Q: The target is ketohydroxyglutarate aldolase from Nesterenkonia.

Target sequence: MTEQEWVVTVADVYLTHLDDVIADLESVGFRPSGVLRSLGQVTGCTSAAHASADSVRGALASVTGVTAVDAVHRYRAAPPDADIQ

Starting nanobody sequence: QVQLQESGGGLVQAGGSLRLSCAASGRTISTYHVGWFRQAPGKEREFVATVLAKTDAVVYADFVKGRFTLSRDNAKNMVYLQMNSLKPEDTAVYYCGAIERGKNIFNEEDYDYWGQGTQVTVSS

This is the structural model for those sequences.
Amino acid sequence: MTEQEWVVTVADVYLTHLDDVIADLESVGFRPSGVLRSLGQVTGCTSAAHASADSVRGALASVTGVTAVDAVHRYRAAPPDADIQ
Amino acid sequence: QVQLQESGGGLVQAGGSLRLSCAASGRTISTYHVGWFRQAPGKEREFVATVLAKTDAVVYADFVKGRFTLSRDNAKNMVYLQMNSLKPEDTAVYYCGAIERGKNIFNEEDYDYWGQGTQVTVSS
């Protein structure tokens, strides 16, 4: 796996400073791909080349203004009895 | 230009504490991420912790989180690493480094400025 996709949730009080939050995310290896400003969420990827997924999640979560960091797992749509998530 | 000078290293018994300081001169470091790497004999230099510019968020390596605390005093142009519960495997030369915002703090080769290092030795 060369890249891990994330959804990063930002506290409401930091939405007026979202550019600063994104710059700090980029400093920990995050490459943003989308911003859902009304939801306070930023999507993007990190490389696995320098750290484990757990280490990367911790670094993203340490950025001031971040309230949640959720890994995105790709999966295909399947019949209901096949989904074990 | 920024010049960095580490201090506070020394010999300490396992379980002990040390406080490392990084003094910056030449210009203010408030616009830089400032952090610490360490290098043990025969090992590569490894990331320890960095305090981010503007927001003062702190990022720790997994192995030191909970034992070390990094802080910055922009008025004094200083960065401090409080190291508690020290272990023999923490023995290394500790380097203070400064890197511009937007560069990856984990990539030591991207750091713009380095100090000369301070030795920390933890005896059992």

A: Every structure and outcome here is a computed prediction, without experimental confirmation.

Q: Characterise the binding outcome of the first trial, the binder substitution N107S.

A: Predicted binding is unchanged. Asn107 in CDR3 only grazes the target's His50, and serine does the same. The starting design remains the template, the best design so far, on which each trial builds.

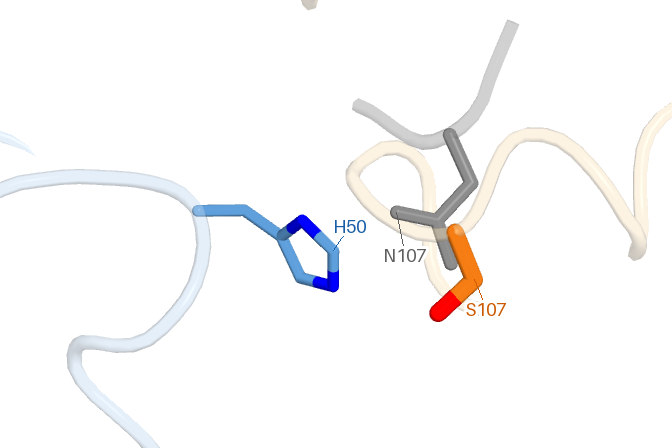
N107S beside target His50, with the old side chain gray, the new one orange and the target's residues blue. These views use one predicted model apiece and draw its polar contacts as dashes; the discussion ignores those that don't recur across predictions.

Q: What happens to binding in the A57V variant?

A: It likely stays put. Ala57 in CDR2 brushes target Ser62, while the larger valine rests against both Ala59 and Ser62. The added contact brings no evident benefit, and alanine stays.

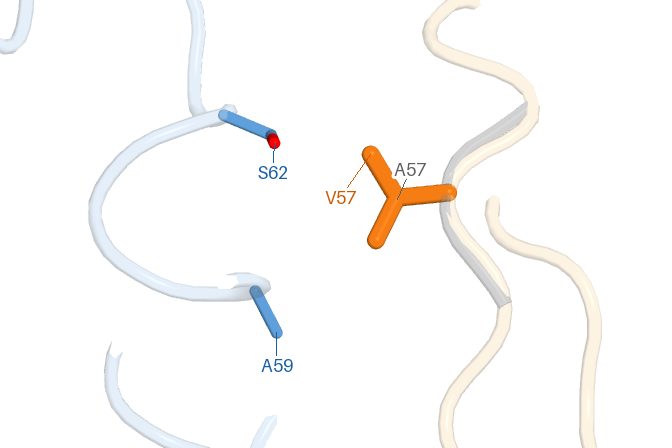
A57V near target Ala59 and Ser62, with the old binder overlaid on the new pose.

Q: Would the R101P variant bind more weakly than the template, or more strongly?

A: Probably neither; the predictions are roughly equal. Arg101 in CDR3 forms a salt bridge with target Asp24, whereas proline just skims Ser27. The bridge seems dispensable in this template, which keeps its arginine.

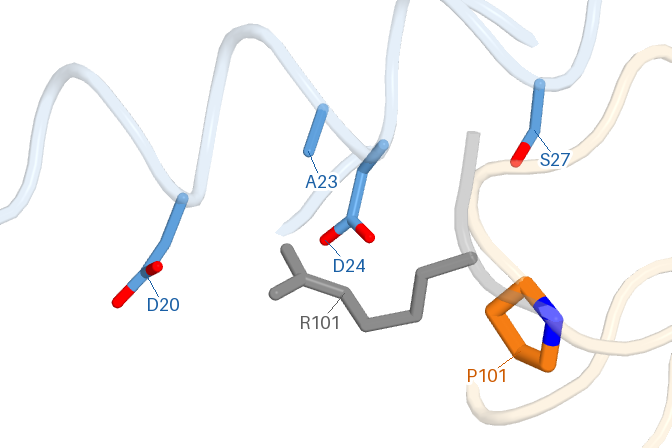
R101P with target Asp20, Ala23, Asp24 and Ser27.

Q: State how L52N, A57R and I105H together alter the interaction.

A: The predicted interaction is greatly diminished, and all three are dropped. In the template's CDR2, Leu52 has no stable contact and Ala57 very little. Ile105 in CDR3, however, lies against target Ser27 and Val28 and shares a backbone hydrogen bond with Ser27. The variant cannot be placed reliably, and no one substitution can be blamed.

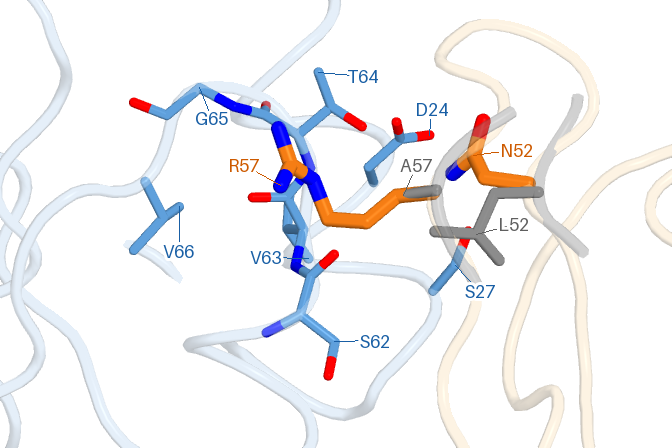
A57R and L52N overlaid on the earlier pose, near target Asp24, Ser27 and Ser62 to Val66.

Q: True or false: with F106L, the binder no longer binds as well as the template.

A: False; it is predicted to bind about as well. Phe106 in CDR3 leans on target Val28, and leucine finds no lasting contact. Meanwhile, binder Ala57 meets target Ala59, and the backbone of binder Tyr60 hydrogen-bonds to target Ser52 and Ser55, which may compensate. Phenylalanine stays.

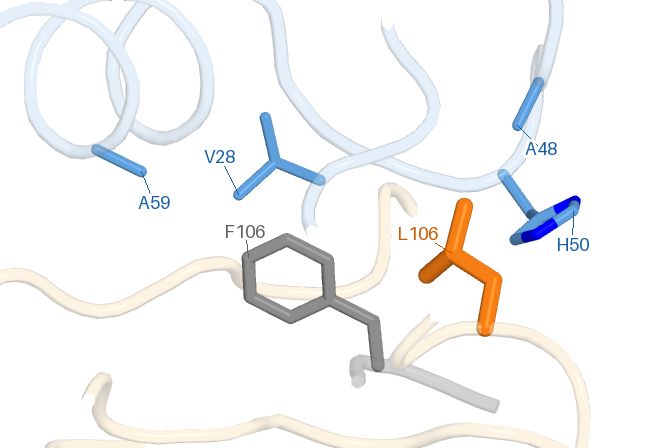
F106L with target Val28, Ala48, His50 and Ala59.

Q: Characterise the binding outcome of L52H.

A: Predicted binding is severely impaired, so leucine stays. Leu52 has no consistent target contact and the variant has no dependable pose, so contacts do not explain the loss. A polar ring may fit poorly in this part of CDR2.

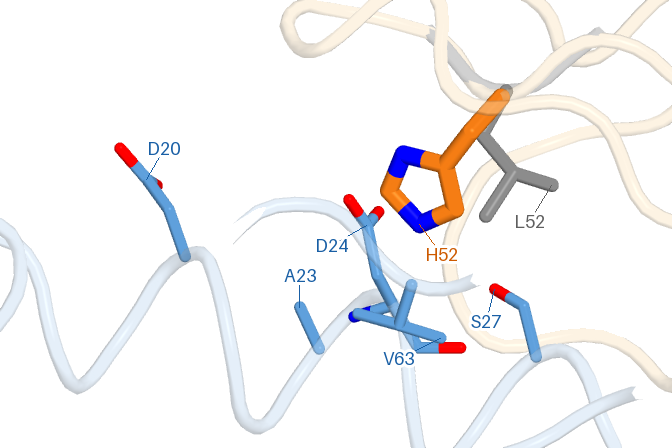
L52H overlaid on the earlier pose, near target Asp20, Asp24 and Ser27.

Q: What happens to binding in the I105L variant?

A: It is predicted to go up, and Leu105 enters the template. Like isoleucine, leucine sits against target Ser27 and Val28 and makes the backbone bond to Ser27. Binder Tyr60 also gains a backbone hydrogen bond to target Ser55. The different branching may seat the binder better, though the local contacts show no reason for the gain.

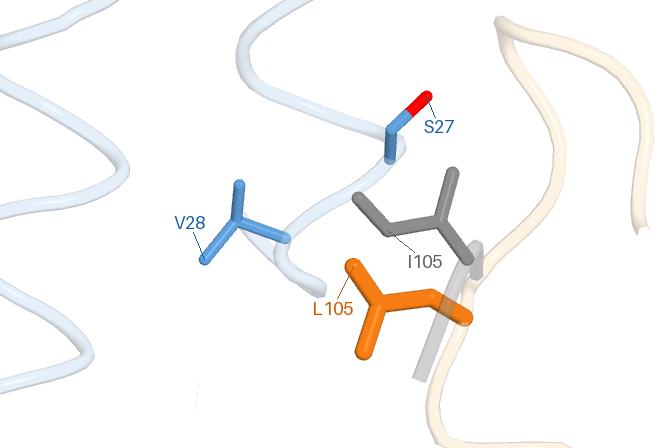
I105L with target Ser27 and Val28.

Q: Would the K54R variant bind more weakly than the template, or more strongly?

A: More weakly, by prediction. Lys54 in CDR2 has no steady partner, while arginine forms a salt bridge with target Asp24. But framework Asp62 loses its backbone hydrogen bond with target His50, so the new bridge may cost more than it gives. Lysine stays.

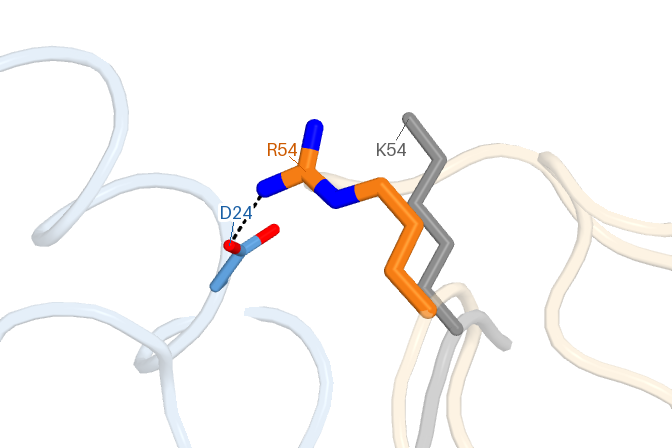
K54R with target Asp24.

Q: State how V59I, G102K and L105I together alter the interaction.

A: They leave the predicted strength about the same, and none is kept. In CDR2, Val59's light touches give way to Ile59 packing against target Val28, Ala59 and Ser62. In CDR3, Lys102 lacks glycine's backbone bond to target Ser27, and Ile105 holds Ser27 but loses Val28.

The pose shifts, bringing binder Leu52 onto target Asp24 and binder Lys54 into a salt bridge with Asp20, while contacts with target His50, Ala51 and Ser55 are lost. Gains and losses may cancel.

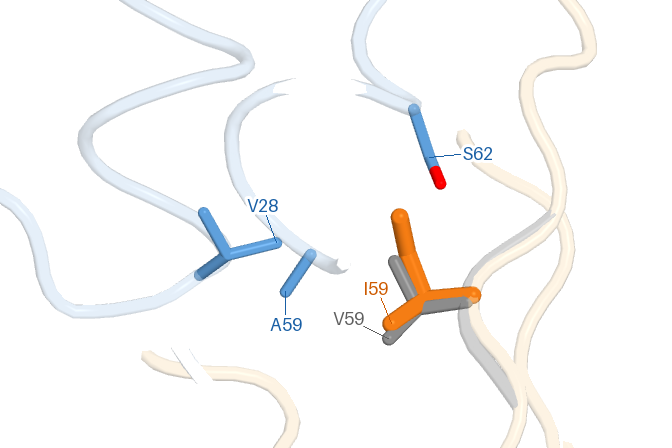
V59I near target Val28, Ala59 and Ser62, with the old binder overlaid on the new pose.

Q: True or false: with H33N and V59I, the binder no longer binds as well as the template.

A: False; it is predicted to bind better, and both are kept. Asn33 in CDR1 retains histidine's hydrogen bond to target Ser27 without its packing. Ile59, one carbon larger than valine, settles against the nonpolar target residues Val28 and Ala59.

The pose shifts here too, giving up the same His50, Ala51 and Ser55 contacts. Binder Lys54 pairs with target Asp20, and binder Thr55 meets target Thr64. Neither substitution can take sole credit.

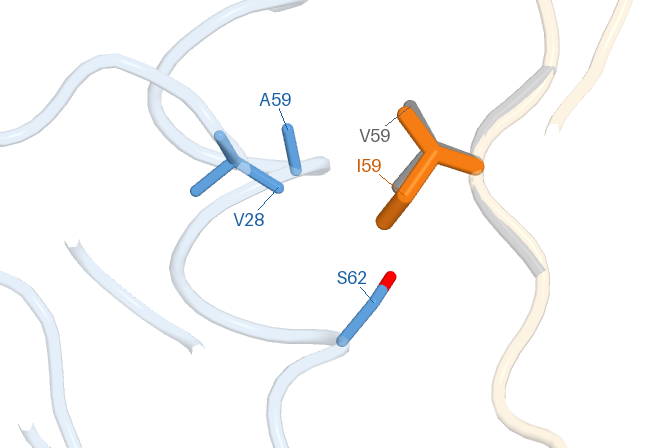
V59I with target Val28, Ala59 and Ser62, the old binder superimposed on the new pose.

Q: Characterise the binding outcome of G102K alone.

A: Predicted binding improves, and Lys102 joins the template. Glycine's backbone hydrogen-bonds to target Ala23 and Ser27. Lysine keeps the Ser27 bond and trades the other for packing against Ala23 and Glu26, whose negative charge may also suit it. In the earlier combination it lost the Ser27 bond, so its value may depend on its neighbours.

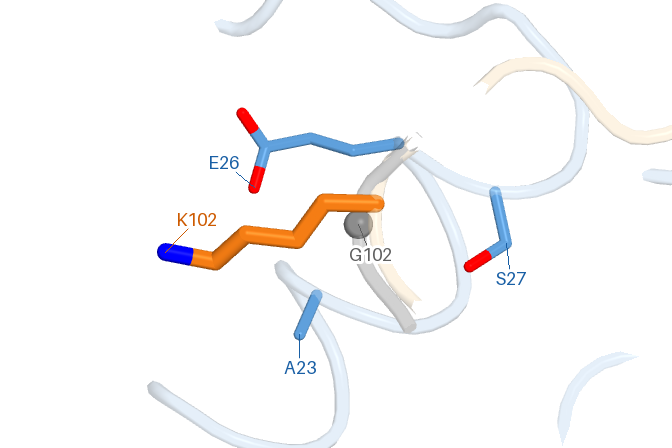
G102K with target Ala23, Glu26 and Ser27.

Q: What happens to binding with A57V, L105I and F106W?

A: It is expected to go up, and all three are carried forward. Phe106 lies against target Val28 and Ala59. Tryptophan, with a larger ring and an NH donor, also covers His50, Ala51, Ser55 and Val56 and hydrogen-bonds to the Val28 backbone. Binder Val57 firms up alanine's light contact with target Ser62, and Ile105 keeps leucine's contacts.

Elsewhere, binder Asn107 gains packing with target His50, while a hydrogen bond to target Thr64 and packing with Gly29 are lost. Tryptophan is a plausible contributor, but this trial does not isolate it.

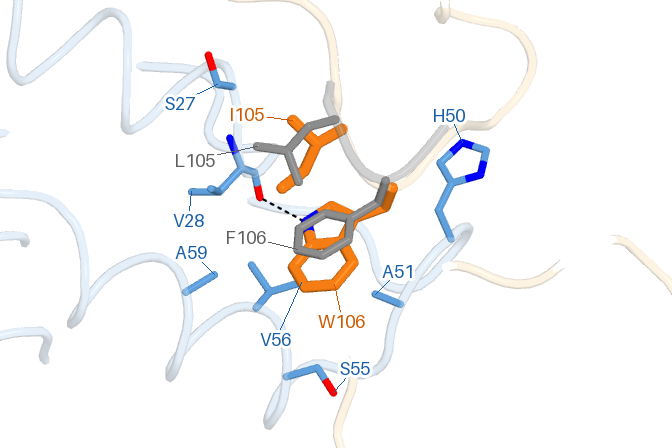
F106W and L105I with target Ser27, Val28, His50, Ala51, Ser55, Val56 and Ala59.

Q: Would a variant with R101Y, N104S and N107I bind more weakly than the template, or more strongly?

A: Much more weakly, as modelled, so the template stands. Arg101 now forms salt bridges with target Asp20 and Asp24. Neutral tyrosine loses both, though it contacts Ala23 and hydrogen-bonds to Asp24. Further along CDR3, position 104 remains marginal and 107 still meets target His50, but binder Thr55, Ile105 and Trp106 each lose some packing.

The charge may matter more in this pose than when proline was tolerated, although the other substitutions could be responsible.

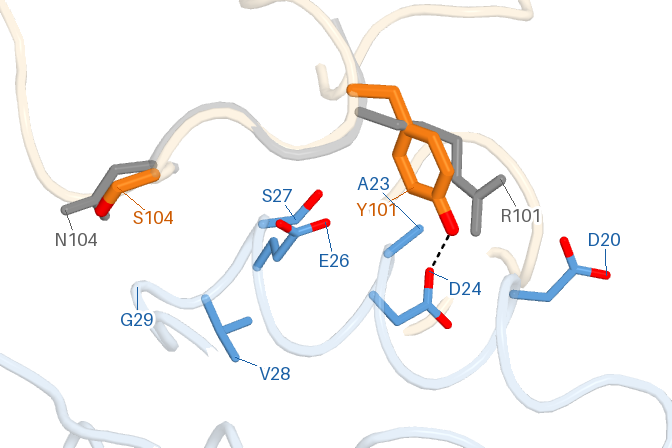
R101Y and N104S with target Asp20, Ala23, Asp24 and Glu26 to Gly29.

Q: State how T55K and I105Q alter the interaction.

A: The modelled interaction is sharply diminished, and neither is kept. Thr55 in CDR2 rests on target Thr64, and Ile105 on target Ser27 and Val28. Longer, polar side chains may suit these spots poorly, but there is no trustworthy pose to show how.

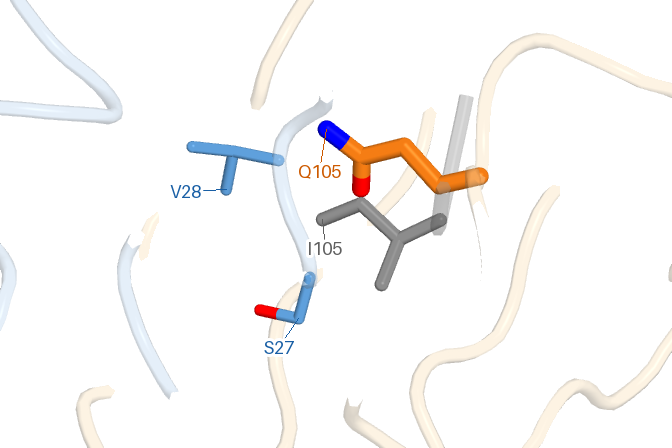
I105Q with target Ser27 and Val28.

Q: True or false: with L52K, I59F and I105T, the binder no longer binds as well as the template.

A: True, it is predicted to bind far less well, and the template is retained. Binder Leu52 now lies against target Asp24, Ile59 against Val28 and Ala59, and Ile105 against Ser27 and Val28. Adding charge, bulk and polarity may disrupt this aliphatic packing, but the variant has no reliable pose and the effects cannot be separated.

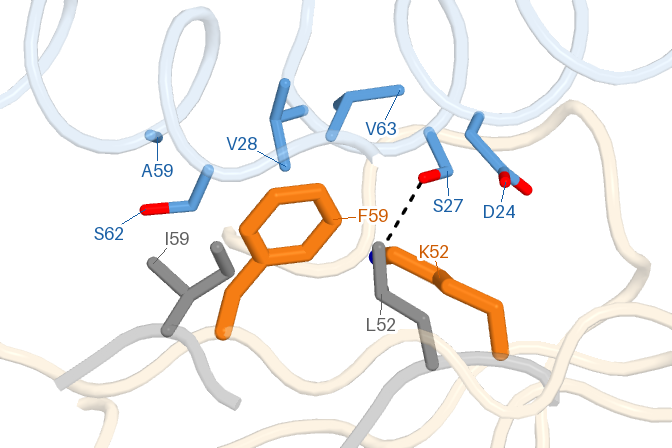
I59F and L52K overlaid on the earlier pose, near target Asp24, Val28, Ala59 and Ser62.

Q: Characterise the binding outcome of I105Q alone.

A: Predicted binding is severely impaired, so isoleucine stays. Glutamine keeps the backbone bond and packing with target Ser27 but loses Val28. Binder Trp106 also loses target Ser55 and Val56, and a new hydrogen bond from binder Thr55 to target Asp24 does not compensate. Val28 seems to need a nonpolar partner here, consistent with the poor predictions for combinations containing histidine, glutamine or threonine at 105.

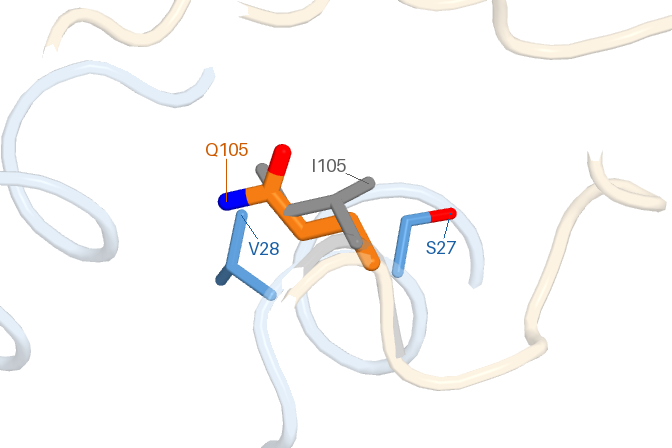
I105Q beside target Ser27 and Val28.

Q: Which design comes out best overall?

A: The one carrying H33N, A57V, V59I, G102K and F106W, with position 105 back at isoleucine. It is predicted to bind far better than the start, through a confidently modelled interface.

Final sequence: QVQLQESGGGLVQAGGSLRLSCAASGRTISTYNVGWFRQAPGKEREFVATVLAKTDVVIYADFVKGRFTLSRDNAKNMVYLQMNSLKPEDTAVYYCGAIERKKNIWNEEDYDYWGQGTQVTVSS

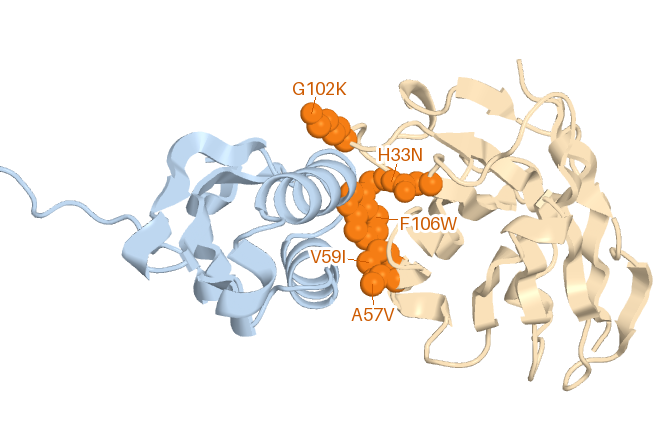
The final complex, with the target pale blue, the binder pale orange and side chains that differ from the start as orange spheres.

Q: What does this target want from a binder?

A: The predictions favor nonpolar cover for target Val28 and Ala59. That means isoleucine or leucine at binder position 105, alongside Ile59 and Trp106, both of which gained only in combinations. Target Ser27 takes hydrogen bonds from binder Asn33 and the backbone at 102 and 105. The target's acidic helix appears to suit positive side chains, with binder Lys54 at Asp20, Arg101 at Asp20 and Asp24, and Lys102 along Glu26.

The predictions argue against polar residues at binder position 105, histidine in place of Leu52 and, in the pose where it was tried, arginine at 54. They also suggest that an added contact, even a salt bridge, is worth little if the rest of the interface pays for it.